Q: The target is an HPt domain-containing protein from Paracoccaceae.

Target sequence: MTESWAQAIIPQFLDLTASRQIEIEIERGNLEAGTDPKHAAREIGKIVHKIAGTAASLGFPGLGAQAQTVESLCHQAAASPARDLDPALKRHLLRALDDLNQELDRVLVTTV

Starting nanobody, numbered sequentially along the chain: EVQLVESGGGLVQAGGSLRLSCVASGINIEHHMVAWYRQPPGNERDWVATITYNVTIYADSVKGRFTVSRDNAKNTLYLQMNSLEPEDTATYYCWDRNVRIWGQGTLVTVSS

Folding the sequences together gives this model.
Amino acid sequence: MTESWAQAIIPQFLDLTASRQIEIEIERGNLEAGTDPKHAAREIGKIVHKIAGTAASLGFPGLGAQAQTVESLCHQAAASPARDLDPALKRHLLRALDDLNQELDRVLVTTV
Amino acid sequence: EVQLVESGGGLVQAGGSLRLSCVASGINIEHHMVAWYRQPPGNERDWVATITYNVTIYADSVKGRFTVSRDNAKNTLYLQMNSLEPEDTATYYCWDRNVRIWGQGTLVTVSS
């Protein structure tokens, strides 16, 4: 933590980030199972958008970059005209979510 | 061998309480995302609650009645269930996201 204002905000950011990780994991389960996968992608996209918006300025640029990658893939998935996701896109999104989860775990373990 | 073992299920009258335990062995669950799910007879497994770090989130159907806690010294996740209703009848499962394993389940039957 390099900034005085960042130190005041970081505990709240971490609690909110842990909540968001739980919500992401619930929707990842739906995505993997094929349960309304476009809806799952839209919900994940909303969550990672919020992470991407604040992570870099609070000292977590790696988390921010991973969140942006997931957001882009979620947009592609939600915009697809087919009722089911393209299998390659689904695989790519699931891998990106796993990478994001590793970074989330790193951030939460390091600062908690 | 990594295992999750649930216990504490049984028959209870509506309005009653039960406390379920999930004991982990072969892994330390202190910093893991761990969850309770339940499967009502003849139905799909439903999410109940998840804990990660200092954050716990509950399904709407159980908020205010169920409480998740973790005892790190015993490597155990708990589910305190109060004000039980017949619709809470289900097999309850413990799940650890970080190693992606399920317990065997423990049956809760709530009689009217």

A: All the structures and changes in binding discussed here come from computation, not measurement.

Q: The first round tries Thr50His in the binder's CDR2, where threonine rests against the target's Ile22. Is this variant a weaker or stronger partner?

A: Much weaker, the prediction says. No reliable binding arrangement emerges, so its contacts are unknown. A bulky, polar imidazole may fit poorly where a small side chain meets Ile22. The starting design remains the incumbent, the best so far.

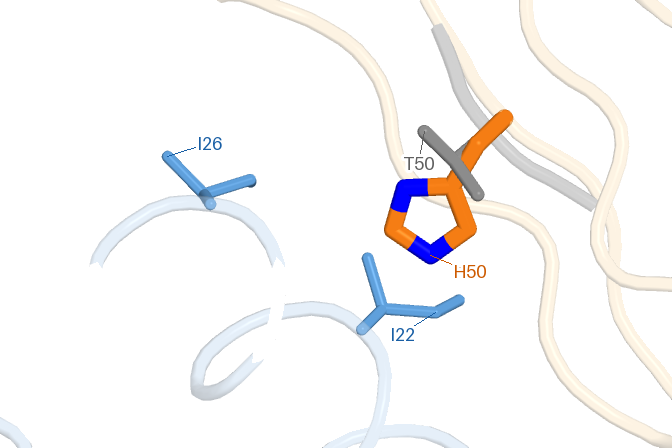
Thr50His laid onto the earlier design's pose near Ile22 and Ile26, with the old side chain gray, the new one orange and target residues blue. Only one of the repeated predictions is pictured each time, with dashes for its possible hydrogen bonds; the description keeps to bonds found in a majority of the models.

Q: The binder's Val55, also in CDR2, touches the target's Asp15, Ala18 and Ser19. Does Val55Tyr favour binding or disfavour it?

A: It is predicted to disfavour it, and valine stays. The variant cannot be placed with confidence. Valine lies close against a target helix, where there may be too little room for an aromatic ring.

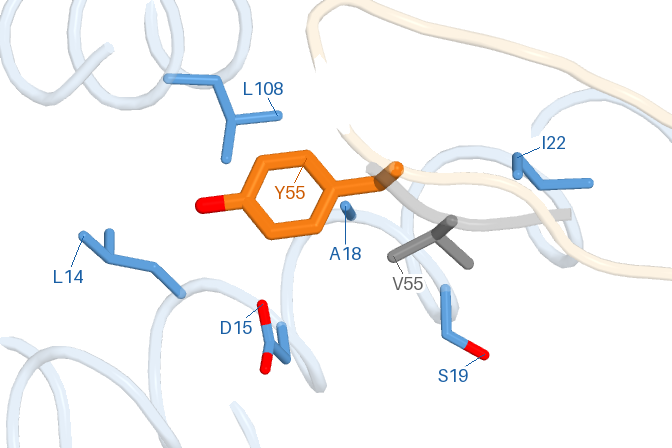
Val55Tyr with target residues including Asp15, Ala18 and Ser19.

Q: Ile57 in CDR2 leans on the target's Ser19 and Ile22. I'm worried Ile57Asp might wreck binding. Should I be?

A: Yes, binding is predicted to worsen sharply, so the replacement is dropped. There is no dependable pose to inspect, but aspartate plausibly gives up hydrophobic contact while bringing negative charge near the target's Glu23.

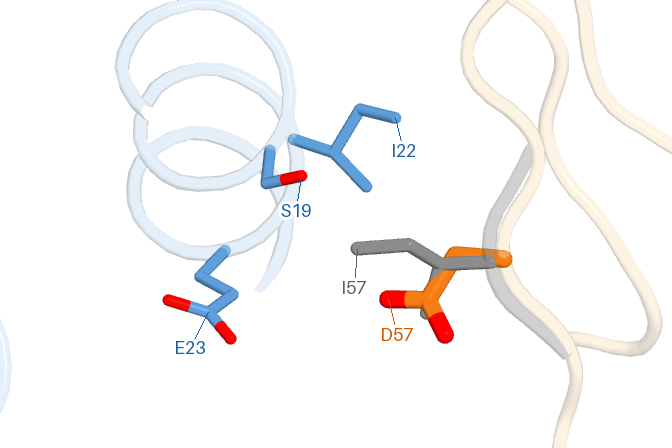
Ile57Asp laid onto the earlier design's pose beside the target's Ser19, Ile22 and Glu23.

Q: Does Ile57Tyr, replacing that same isoleucine against Ser19 and Ile22, make a weaker or stronger partner?

A: Far weaker, by the prediction, and the incumbent stands. Again the pose is uncertain. Tyrosine offers plenty of nonpolar surface, so the trouble may be shape: a broad, rigid ring cannot settle as an aliphatic chain can.

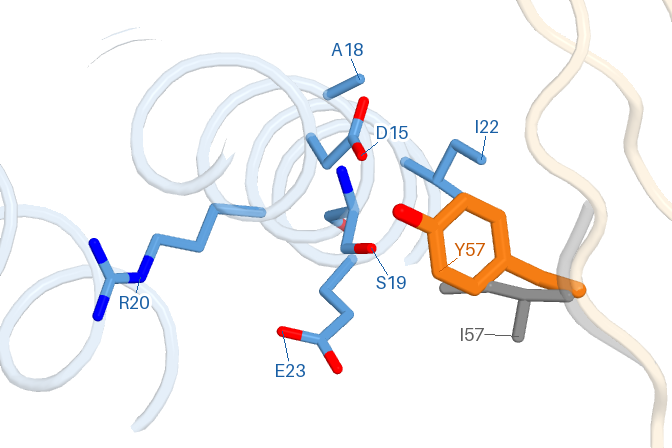
Ile57Tyr laid onto the earlier design's pose, with target residues including Ser19, Ile22 and Glu23.

Q: In CDR3, the binder's Arg97 lies against the target's Glu25 and forms a salt bridge with its Asp105. Does Arg97His favour binding or disfavour it?

A: Disfavours it, computationally, so arginine stays. The modelled placement is unreliable. Histidine is shorter and mostly uncharged at neutral pH, which probably makes it a poor match for these acidic residues.

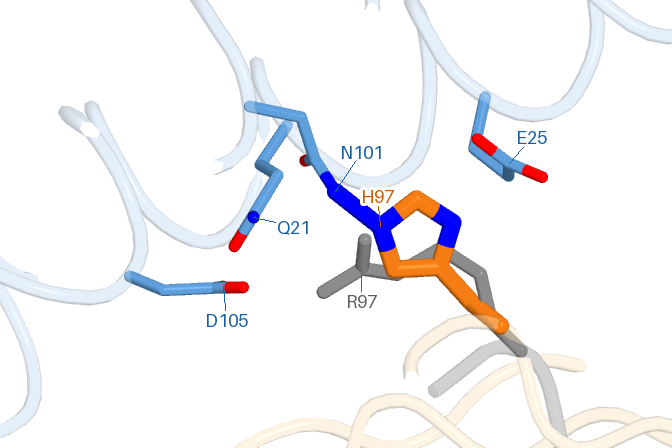
Arg97His with the target's Gln21, Glu25, Asn101 and Asp105.

Q: The binder's Arg100, also in CDR3, pairs with the target's Asp98 but sits near the like-charged Arg28. Should I worry that Arg100Lys will spoil binding?

A: No, it is predicted to enhance it, and this variant becomes the incumbent. Lysine loses the salt bridge and remains near Arg28, so the contacts do not explain the gain.

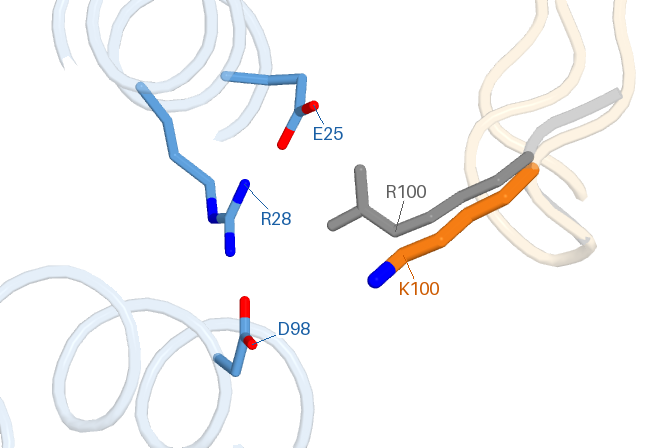
Arg100Lys with the target's Glu25, Arg28 and Asp98.

Q: This round combines Thr52Arg and Tyr53Arg in CDR2. In the incumbent, Thr52 touches the target's Ala18 and Ile22, while Tyr53 touches Leu14, Ala18, Leu108 and Val112. Weaker or stronger partner?

A: Stronger, the prediction suggests, and both are carried forward. Arg52 keeps threonine's contacts, reaches Leu108, hydrogen-bonds to Gln21 and forms a salt bridge with Asp105. Arg53 retains Leu14 and Ala18 and pairs with Asp15. Meanwhile, the binder's Val55 leaves Ala18, and its Lys100 is no longer near Arg28. Positive charge plausibly suits this acidic surface, but neither replacement can be credited alone.

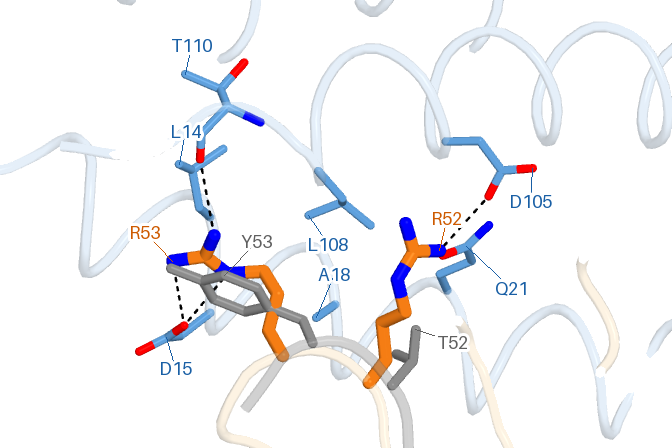
Thr52Arg and Tyr53Arg with target residues including Asp15, Ala18, Gln21 and Asp105.

Q: The binder's Arg53 now lies along Leu14 and Ala18 and pairs with Asp15. Does Arg53Lys favour binding or disfavour it?

A: It disfavours it in the prediction, so Arg53 is kept. Lysine only grazes the target's Leu14, Ala18 and Leu108, and the salt bridge disappears, although the binder's Val55 regains Ala18. Charge alone seems insufficient here; arginine's reach and flat guanidinium group may let it lie on the helix and meet Asp15 at once.

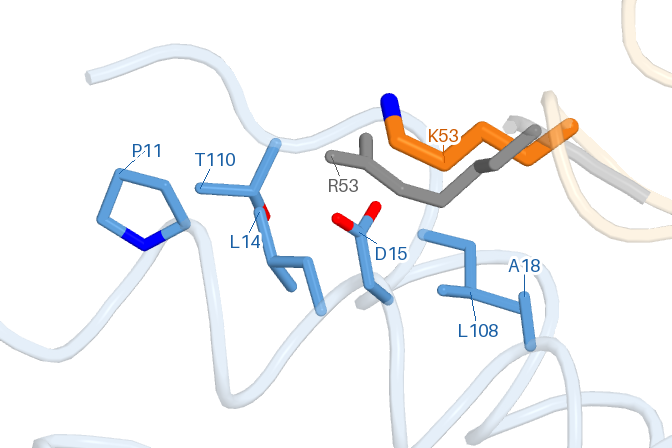
Arg53Lys with target residues including Leu14, Asp15, Ala18 and Leu108.

Q: The binder's Arg52 touches Ala18, Ile22 and Leu108 and makes polar links to Gln21 and Asp105. I'm worried Arg52Ser might wreck binding. Should I be?

A: No, predicted binding stays about the same, and the incumbent is unchanged. Serine touches only the target's Ile22. Arginine's polar links evidently add little overall, perhaps because they barely repay the cost of shedding water and immobilising a long side chain.

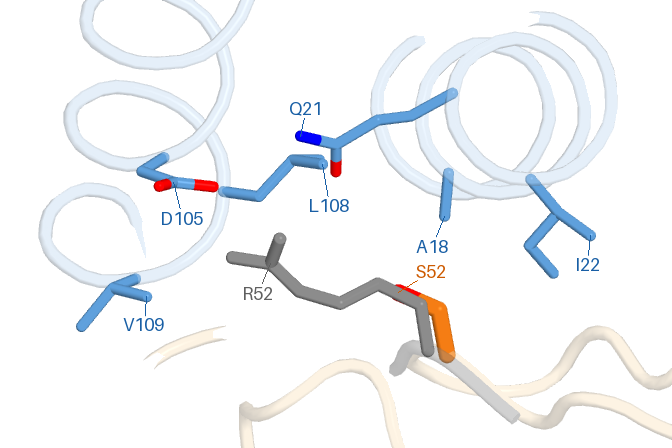
Arg52Ser with target residues including Gln21, Ile22 and Asp105.

Q: Next come Arg53Lys and Val55Ile together. Arg53 has its contacts with the target's Leu14, Ala18 and Asp15, and Val55 touches Asp15 and Ser19. Is this a weaker or stronger partner?

A: Much weaker, as computed, and neither is kept. Lys53 hydrogen-bonds to the backbone of the target's Leu108 instead of pairing with Asp15. Ile55 merely brushes Ala18, Ser19 and Ile22, and the binder's Arg52 loses Ala18. Lysine alone did less harm, so isoleucine probably adds to the damage, consistent with limited room at position 55.

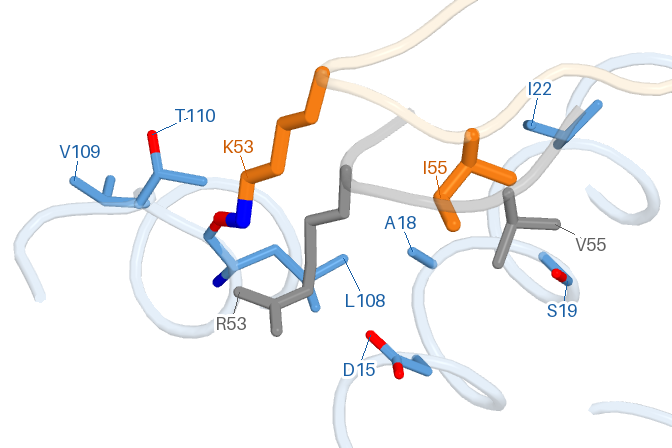
Arg53Lys and Val55Ile with target residues including Asp15, Ala18, Ser19 and Leu108.

Q: The incumbent still has Arg52, against the target's Ala18, Ile22 and Leu108 and bonded to Gln21 and Asp105. Does Arg52Leu favour binding or disfavour it?

A: The prediction is that it favours it, giving a new incumbent. Leucine nestles against Ala18, Gln21 and Ile22 with no hydrogen bond or salt bridge. It probably covers this largely nonpolar patch better than serine does, without arginine's cost of burying a charge.

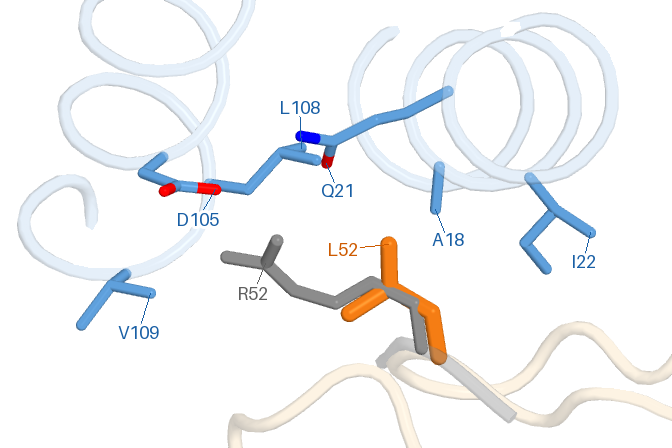
Arg52Leu with target residues including Ala18, Gln21 and Ile22.

Q: Met33, in CDR1, sits against the target's Gln21, Ile22 and Glu25. Should I fear for binding with Met33Arg?

A: Yes, the predicted loss is large, and methionine stays. Arg33 forms a salt bridge with Glu25 but gives up methionine's packing. The binder's Arg97 also pairs with Glu25, and its Asn54 touches and hydrogen-bonds to Asp15. However, its Trp47 loses Ile26, Thr50 loses Ile22 and Leu52 loses Gln21. The added polar links apparently cannot make up for a loosened hydrophobic centre.

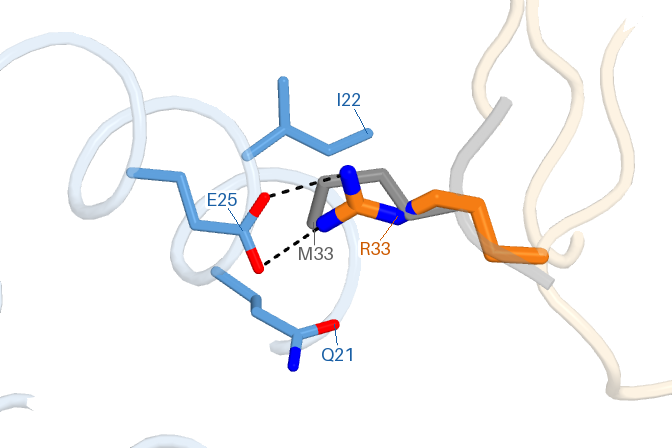
Met33Arg with the target's Gln21, Ile22 and Glu25.

Q: Take the binder's Arg97 again, lying on Glu25 and paired with Asp105. Is the Arg97Glu variant a weaker or stronger partner?

A: Far weaker in the prediction, so it is discarded. Glutamate still touches the target's Glu25, now putting like charges together, and the bridge to Asp105 is gone. Exchanging attraction for repulsion likely accounts for the drop.

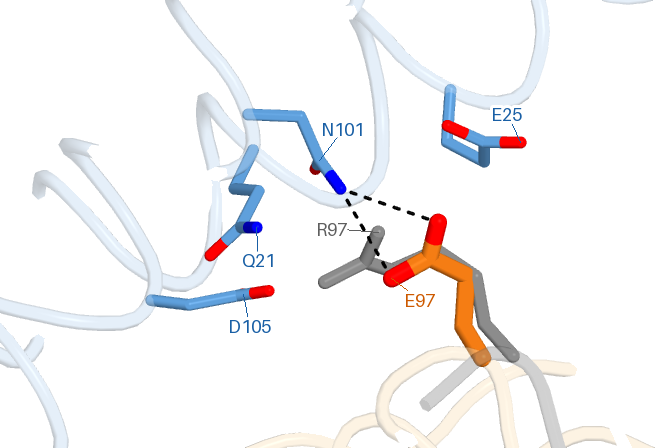
Arg97Glu with the target's Gln21, Glu25, Asn101 and Asp105.

Q: This round pairs Ile51Leu in CDR2 with Arg97Tyr. Ile51 only skims the target's Ile22, while Arg97 meets Glu25 and Asp105. Do they favour binding or disfavour it?

A: Together they are predicted to disfavour it, and both are dropped. Leu51 skims Ile22 much as before. Tyr97 hardly reaches Glu25 and has no salt bridge, though the binder's His31 gains contact with the target's Val109. Losing arginine is a plausible cause, given the other replacements there, but this round cannot separate the two changes.

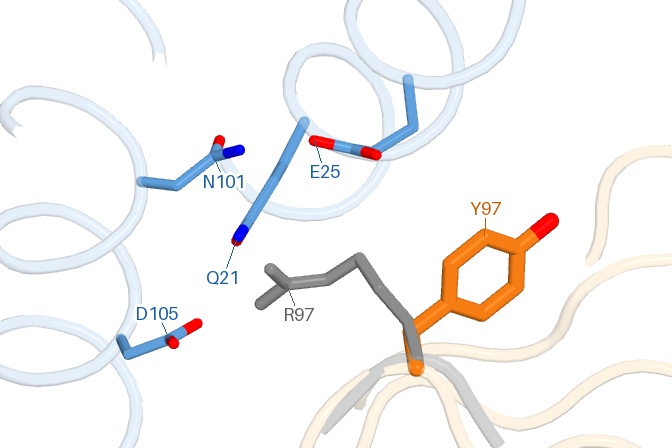
Arg97Tyr with the target's Gln21, Glu25, Asn101 and Asp105.

Q: The binder's Leu52 fits against Ala18, Gln21 and Ile22. I'm worried Leu52Phe might wreck binding. Should I be?

A: Yes, binding is expected to worsen, so leucine remains. Phenylalanine keeps the target's Ala18 and Ile22 and trades Gln21 for Leu108. The binder's Val55 gains Ile22 and its Arg97 pairs with Glu25, but Arg53 loses its bridge to Asp15. The rigid ring may shift the loop enough to break that neighbouring link.

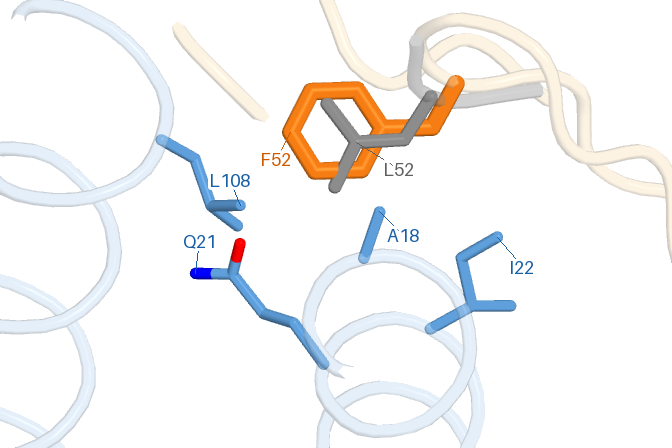
Leu52Phe with the target's Ala18, Gln21, Ile22 and Leu108.

Q: In the incumbent, Ile57 touches the target's Ser19, Ile22 and Glu23. Does Ile57Lys make a weaker or stronger partner?

A: Stronger, according to the prediction, and it becomes the incumbent. Lysine keeps those contacts, adding a hydrogen bond to Ser19 and a salt bridge with Glu23. The binder's Val55 also gains Ile22, and its Arg97 gains Asn101. Lysine's slender chain seems to stand in for isoleucine while delivering a complementary charge, a combination neither aspartate nor tyrosine offers.

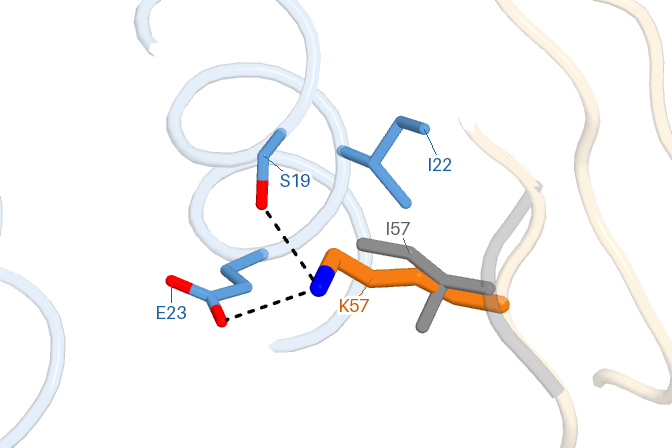
Ile57Lys with the target's Ser19, Ile22 and Glu23.

Q: Which design is best overall?

A: That one, carrying Thr52Leu, Tyr53Arg, Ile57Lys and Arg100Lys. It is predicted to bind far better than the start, and its interface is modelled with confidence.

Final sequence: EVQLVESGGGLVQAGGSLRLSCVASGINIEHHMVAWYRQPPGNERDWVATILRNVTKYADSVKGRFTVSRDNAKNTLYLQMNSLEPEDTATYYCWDRNVKIWGQGTLVTVSS

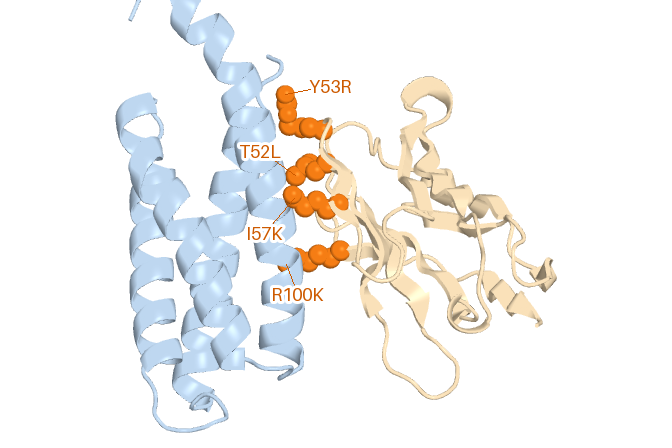
The whole final complex, with the target pale blue, the binder pale orange and side chains that differ from the start as orange spheres.

Q: What does this target want from a binder?

A: The predictions favour a snug, mostly nonpolar centre with positive charges around it. The binder's Met33, Thr50, Leu52 and Val55 gather around the target's Ile22, while framework Trp47, never varied, covers Ile26. Methionine suits position 33, small side chains suit 50 and 55, and leucine does best of those tried at 52.

Around that centre, they favour Arg53 facing the target's Asp15, Lys57 facing Glu23, and Arg97 facing Glu25 and Asp105. Lysine is also preferred at 100, though it makes no contact in the final model.

They argue against rings at binder positions 50, 52, 55 and 57, acidic residues at 57 or 97, giving up arginine at 53 or 97, and gaining a salt bridge at 33 at the expense of the central packing.